A binder for this four helix bundle protein from Leptospira santarosai had to cover a long, largely hydrophobic surface between helices while accommodating the arginines and lysines along its edges. All structures and outcomes here were computed, so each verdict reflects a predicted interface score and not a measured affinity.

Target sequence: MAAFRNIDDFDVFKRAYGLSLKIHKLSLEFPKFEQSDLGNQLRRSSKSVCSNFAEGFAKQSFSAKEFRKYLIIGLGSSDESILWLRYCKDLGYLSE

Starting design, a 64-residue minibinder: DDEIERIEALLEAVEEELEDSDDEGDGELLELKIEFVRIKLELVRIINELADEEEEEEEEEEEQ

The binder met the target mainly through its second helix. A script chose the substitutions, and each trial was built on the running best and compared with it.

## Trial 1: Position 29

The first substitution was leucine 29 to tyrosine, near the start of the binder's second helix, where leucine touched target Leu85, Arg86 and Lys89. The variant was predicted to bind better and became the running best. Tyr29 kept those partners, reached target Glu96 and formed a backbone hydrogen bond with target Ser95, while binder Leu30 also met Glu96. The larger ring probably helped seat this end against the target's loop.

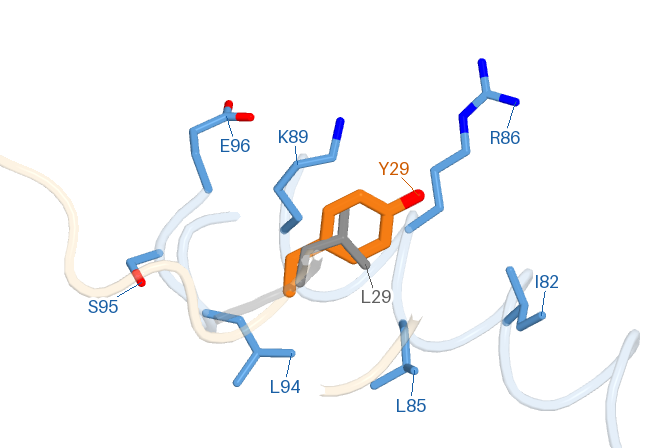
Leucine 29 (gray) to tyrosine (orange), with target residues including Leu85, Lys89 and Glu96 in blue. Here and below, any dashes link polar atoms that lie close in one sampled model; the description keeps to bonds found in a majority of the models.

## Trial 2: Position 61

Glutamate 61 to aspartate shortened a side chain in the binder's tail that had no lasting target partner. Predicted binding was essentially unchanged, and the substitution was dropped. Aspartate likewise found no partner, which probably explains the indifference.

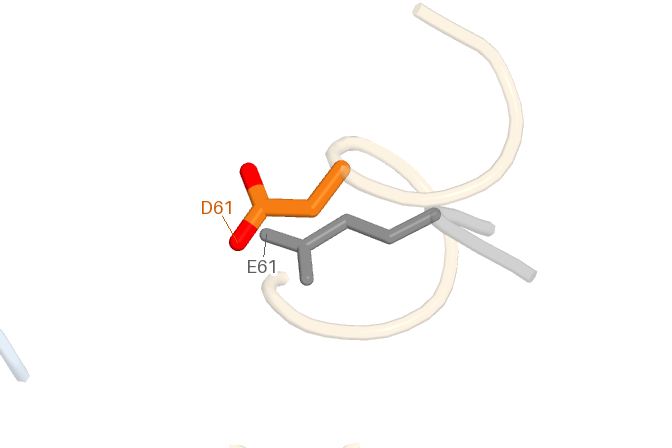
Glutamate 61 to aspartate, with no target residue near enough to draw.

## Trial 3: Position 17

Glutamate 17 to glutamine removed a charge from the binder's first helix, at a position without consistent target contact in the running best. The score stayed about level, so glutamate remained. Glutamine did not engage the target either.

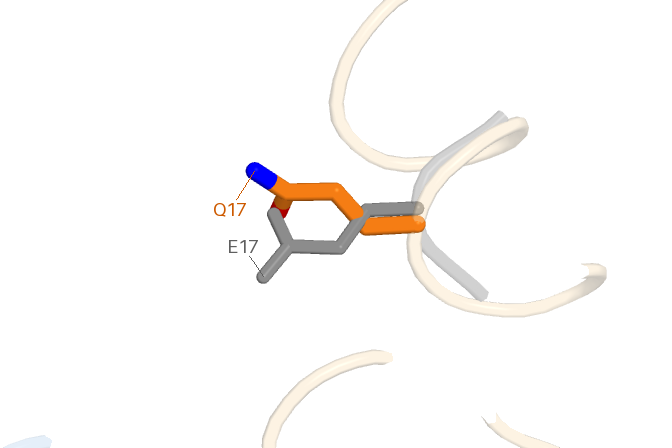
Glutamate 17 to glutamine, with no target residue within drawing range.

## Trial 4: Positions 39 and 50

Isoleucine 39 to phenylalanine was paired with leucine 50 to arginine. Midway along the second helix, Ile39 touched target Val12, Arg15 and Ala16; farther on, Leu50 touched target Met1, Ala64, Phe67 and Arg68. The pair gave a predicted loss and was discarded. Phe39 left Arg15 for target Val49 and Ser78, and Arg50 retained only Phe67. Either crowding by the ring or a positive charge near target Arg68 could have been responsible.

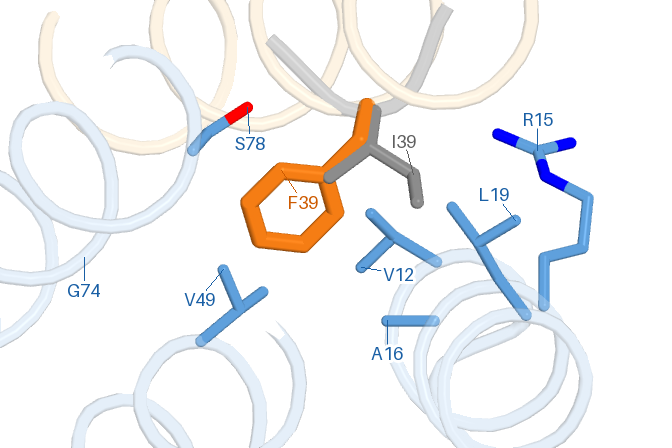
Isoleucine 39 to phenylalanine among target Val12, Arg15, Ala16, Val49 and Ser78.

## Trial 5: Positions 29 and 53

Tyrosine 29 to aspartate replaced the ring lying against target Leu85, Arg86, Lys89 and Glu96, while glutamate 53 to isoleucine altered a neighbour of target Met1. This design was inferior by the score and was set aside. Asp29 kept only Lys89, now with a salt bridge, and Ile53 added target Ala64. The ion pair probably could not replace the ring's broad contact, although neither substitution was tested alone.

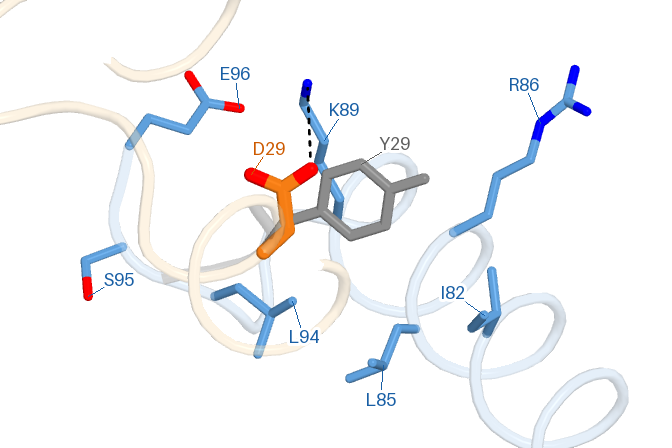
Tyrosine 29 to aspartate beside target Leu85, Arg86, Lys89 and Glu96.

## Trial 6: Position 39

Isoleucine 39 to valine trimmed the side chain facing target Val12, Arg15 and Ala16. The variant was predicted to bind about equally well and was not adopted. Val39 lost Val12, but binder Glu42 gained a hydrogen bond to that residue's backbone. A smaller branched hydrophobic residue apparently sufficed.

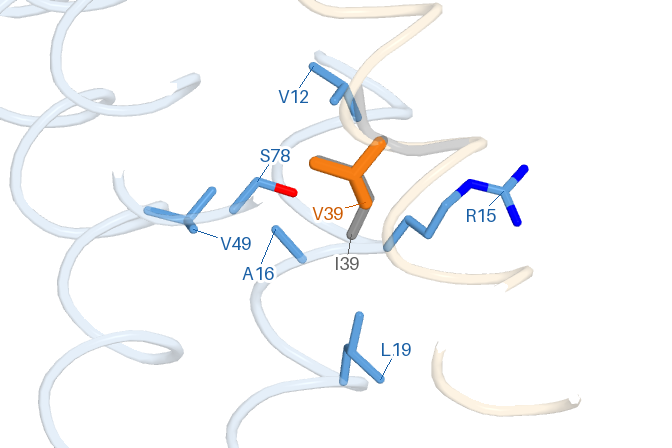
Isoleucine 39 to valine near target Val12, Arg15 and Ala16.

## Trial 7: Position 51

Alanine 51 to aspartate placed an acid where the binder only grazed target Arg68. There was no clear predicted change, and alanine stayed. Asp51 formed a salt bridge with Arg68 while binder Glu54 lost its own, suggesting that one ion pair had simply replaced another.

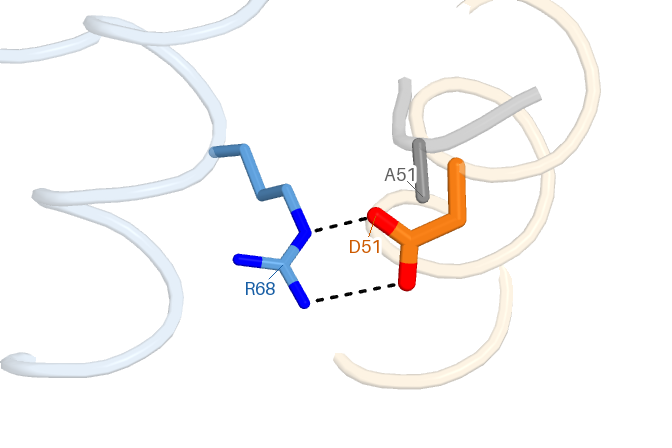
Alanine 51 to aspartate beside target Arg68.

## Trial 8: Positions 44 and 47

Valine 44 to phenylalanine came with isoleucine 47 to valine. Val44 rested against target Leu75, and Ile47 against target Arg68, Leu71 and Ile72. The result was a poorer predicted binder and was not kept. Both new residues retained the old partners, so the contacts did not explain the loss.

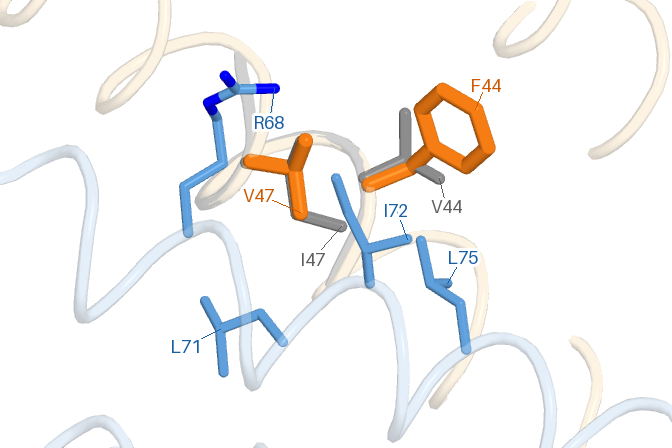
Valine 44 to phenylalanine and isoleucine 47 to valine, with target Arg68, Leu71, Ile72 and Leu75.

## Trial 9: Position 50

Leucine 50 to isoleucine reshaped the side chain touching target Met1, Ala64, Phe67 and Arg68. The designs were comparable by the score, and leucine was retained. Ile50 gave up only Met1, so hydrophobic contact with the remaining patch appeared sufficient.

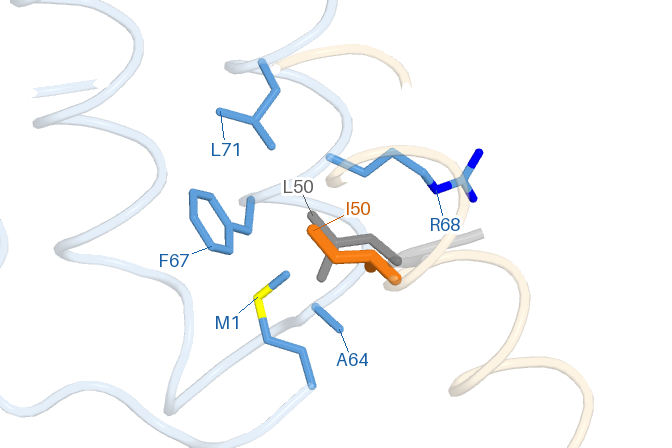
Leucine 50 to isoleucine among target Met1, Ala64, Phe67 and Arg68.

## Trial 10: Positions 29 and 54

Tyrosine 29 to phenylalanine removed the hydroxyl from the ring by target Lys89 and Glu96. Glutamate 54 to alanine removed an acid that touched target Ala64, hydrogen-bonded to the Lys65 backbone and paired with Arg68. Predicted binding held about steady, and neither was carried forward. Phe29 preserved all of tyrosine's contacts, whereas Ala54 touched only Lys65. Both the hydroxyl and the salt bridge seemed dispensable, though new hydrogen bonds from binder Ile47 and Glu57 may have compensated.

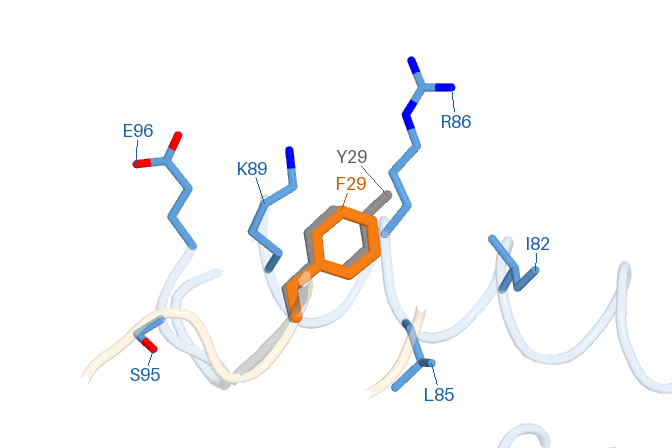
Tyrosine 29 to phenylalanine against target Leu85, Arg86, Lys89 and Glu96.

## Trial 11: Position 43

Leucine 43 to valine shortened a central binder residue that touched target Val12, Phe53 and Leu75. The variant was predicted to bind worse, so leucine stayed. Val43 kept Leu75 and picked up target Leu71 but lost Val12 and Phe53. Leucine's extra reach was probably needed to fill this hydrophobic space.

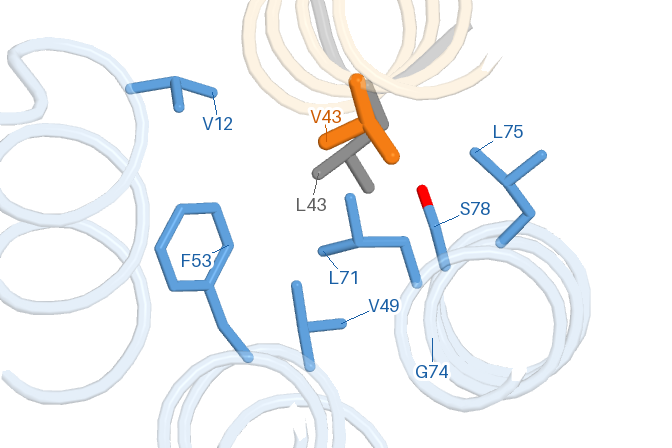
Leucine 43 to valine among target Val12, Phe53, Leu71 and Leu75.

## Trial 12: Position 54

Glutamate 54 to leucine put a hydrophobic group in place of the acid engaging target Ala64, Lys65 and Arg68. The predicted effect was neutral, and the running best stood. Leu54 still touched Ala64 and Lys65 without the hydrogen bond or salt bridge, again suggesting that these polar links added little net benefit.

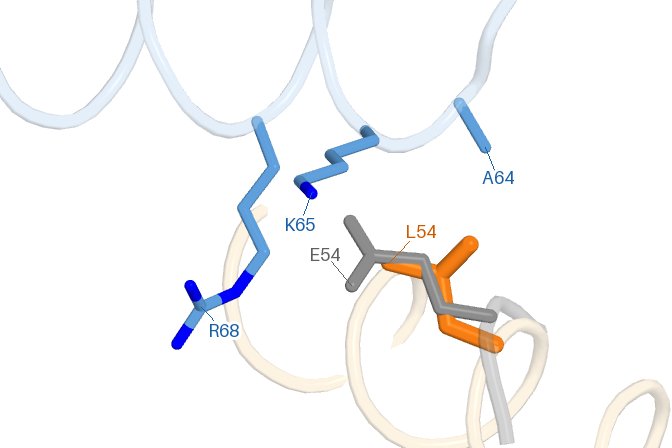
Glutamate 54 to leucine near target Ala64, Lys65 and Arg68.

## Trial 13: Positions 36 and 53

Phenylalanine 36 to tryptophan was combined with glutamate 53 to tyrosine. Phe36 sat among target Leu19, Ile23, Ser46, Ser78, Ser81, Ile82 and Leu85, and Glu53 touched target Met1. A predicted loss followed, and both were dropped. Trp36 gained target Val49 but lost Leu85; Tyr53 added target Ala64 and a hydrogen bond to the Met1 backbone. The bulkier indole may have fitted the pocket less well, but its effect was not isolated.

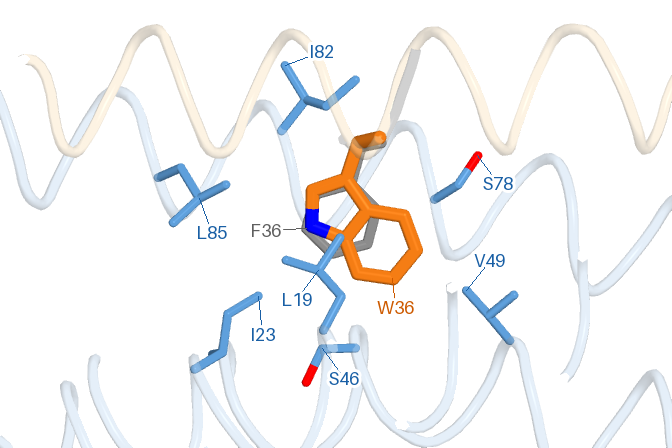
Phenylalanine 36 to tryptophan among target Leu19, Ile23, Val49, Ile82 and Leu85.

## Trial 14: Positions 39 and 51

Isoleucine 39 to asparagine and alanine 51 to serine made two binder positions polar. The former faced target Val12, Arg15 and Ala16, and the latter brushed target Arg68. The design was inferior by the score and went no further. Asn39 hydrogen-bonded to Arg15 but lost Ala16, while Ser51 hydrogen-bonded to Arg68. Since position 51 had tolerated aspartate, the likelier cost was placing an amide in hydrophobic surroundings at 39.

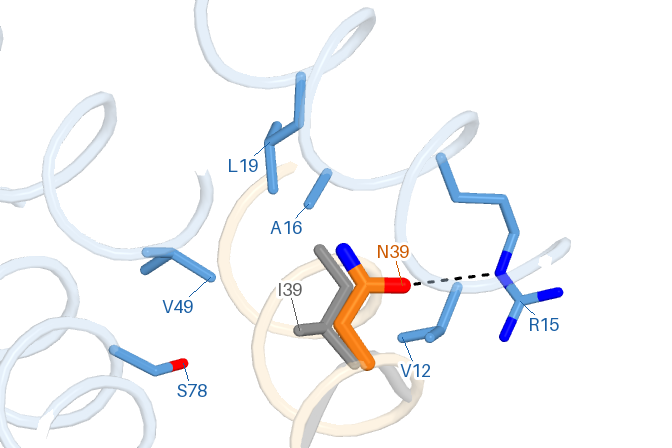
Isoleucine 39 to asparagine beside target Val12, Arg15 and Ala16.

## Trial 15: Positions 36 and 50

Phenylalanine 36 to isoleucine removed the ring from the pocket between target Leu19 and Leu85, and leucine 50 to aspartate put a charge by target Met1, Ala64, Phe67 and Arg68. This poorer predicted binder was rejected. Ile36 no longer reached target Ile23, Ser46 or Leu85, and Asp50 touched only Phe67. Lost hydrophobic contact at either site could account for the result.

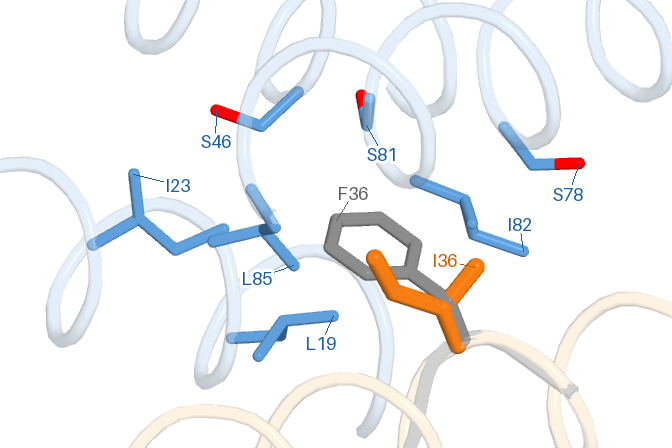
Phenylalanine 36 to isoleucine with target Leu19, Ile23, Ser46 and Leu85.

## Trial 16: Positions 36 and 50 revisited

Phenylalanine 36 to leucine and leucine 50 to proline altered the binder residues occupying that same pocket and the patch around target Phe67. The pair was predicted to bind worse and was discarded. Leu36 held target Leu85 but missed Ile23 and Ser46, and Pro50 made no persistent contact. Proline, lacking a backbone amide hydrogen, may also have disturbed the helix, as binder Ile47 and Glu54 lost contacts too.

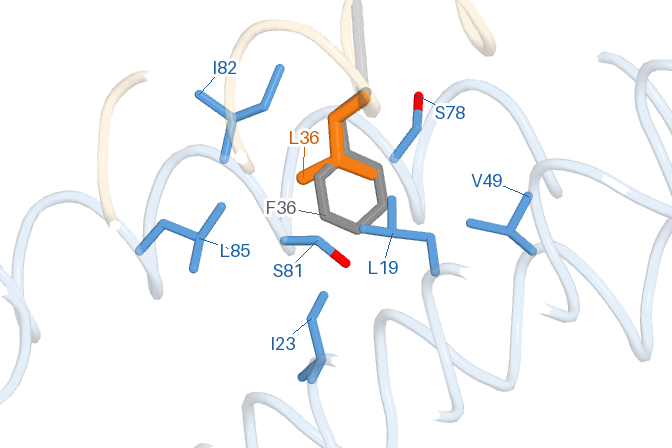
Phenylalanine 36 to leucine with target Leu19, Ile23, Ile82 and Leu85.

## Trial 17: Positions 36 and 54

Phenylalanine 36 to isoleucine returned alongside glutamate 54 to tyrosine. Phe36 reached target Ile23, Ser46 and Leu85 within its pocket, and Glu54 engaged target Ala64, Lys65 and Arg68. The outcome was a predicted loss, leaving the running best in place. Ile36 again lost those pocket contacts, and Tyr54 kept only Lys65. Because position 54 had tolerated other residues, the missing ring at 36 was the more plausible cause.

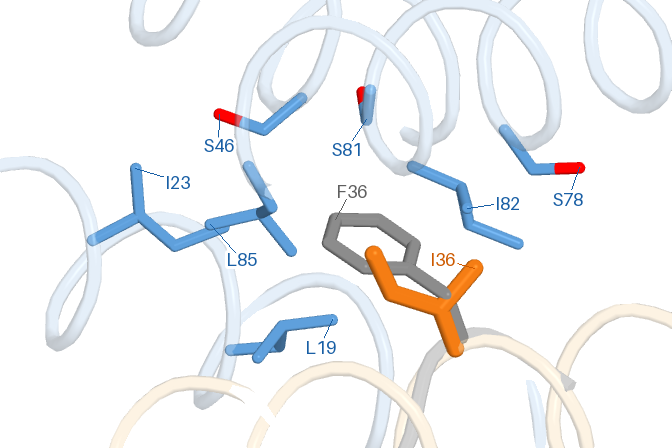
Phenylalanine 36 to isoleucine among target Ile23, Ser46, Ser81 and Leu85.

## Trial 18: Positions 38 and 44

Arginine 38 to lysine was made together with valine 44 to threonine. Arg38 lay near the similarly charged target Arg15, and Val44 touched target Leu75. The pair gave a predicted gain and became the running best. Lys38 now touched Arg15 despite their shared charge, and Thr44 only skimmed Leu75. Binder Glu35 switched its salt bridge from target Lys22 to Arg15, while binder Glu42 and Leu30 gained hydrogen bonds to the backbones of target Val12 and Glu96, respectively. A rearranged polar network around Arg15 may have helped, but neither substitution could be credited alone.

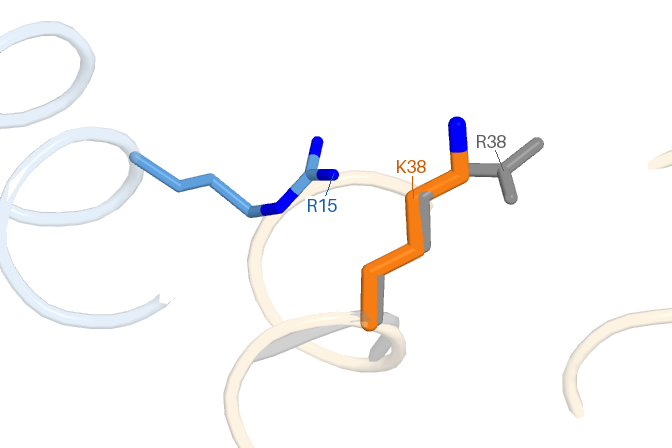
Arginine 38 to lysine beside target Arg15.

## The resulting design

The overall best carried leucine 29 to tyrosine, arginine 38 to lysine and valine 44 to threonine. It was predicted to bind far better than the starting design, and its interface was modelled with confidence.

Final sequence: DDEIERIEALLEAVEEELEDSDDEGDGEYLELKIEFVKIKLELTRIINELADEEEEEEEEEEEQ

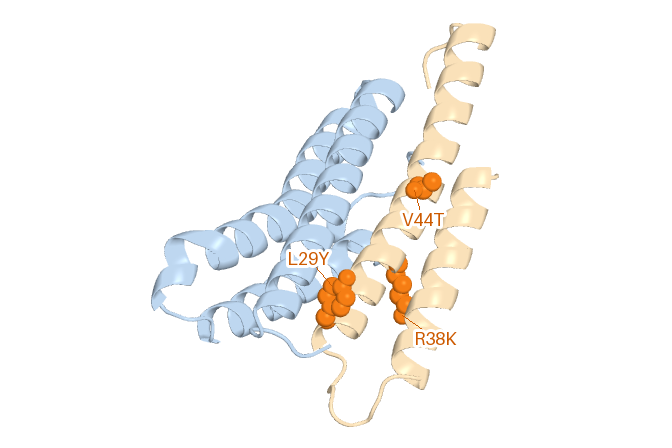
The final complex, with the target pale blue, the binder pale orange and the side chains that differ from the start as orange spheres.

## What the predictions favored

The predictions favored a binder helix with a hydrophobic stripe of closely fitted side chains. Position 29 did best with an aromatic ring against target Leu85, Lys89 and Glu96, and position 43 with leucine, long enough to reach target Phe53. Position 39 accepted isoleucine or valine, and position 50 leucine or isoleucine. Phenylalanine appeared to suit position 36, although every alternative there came with a second substitution.

Around this stripe, the best model paired binder Glu35 and Glu42 with target Arg15, and binder Lys40 with target Asp79. Binder Lys38 and Thr44 were favored as a pair, while single substitutions at 17, 51, 54 and 61 mattered little.

The predictions argued against shortening binder Leu43 and, less directly, against resizing Phe36, aspartate at 29, aromatic or polar residues at 39, charge or proline at 50, and phenylalanine at 44 combined with valine at 47. Designs that traded hydrophobic contact at 29 or 39 for a salt bridge or hydrogen bond were predicted to bind worse.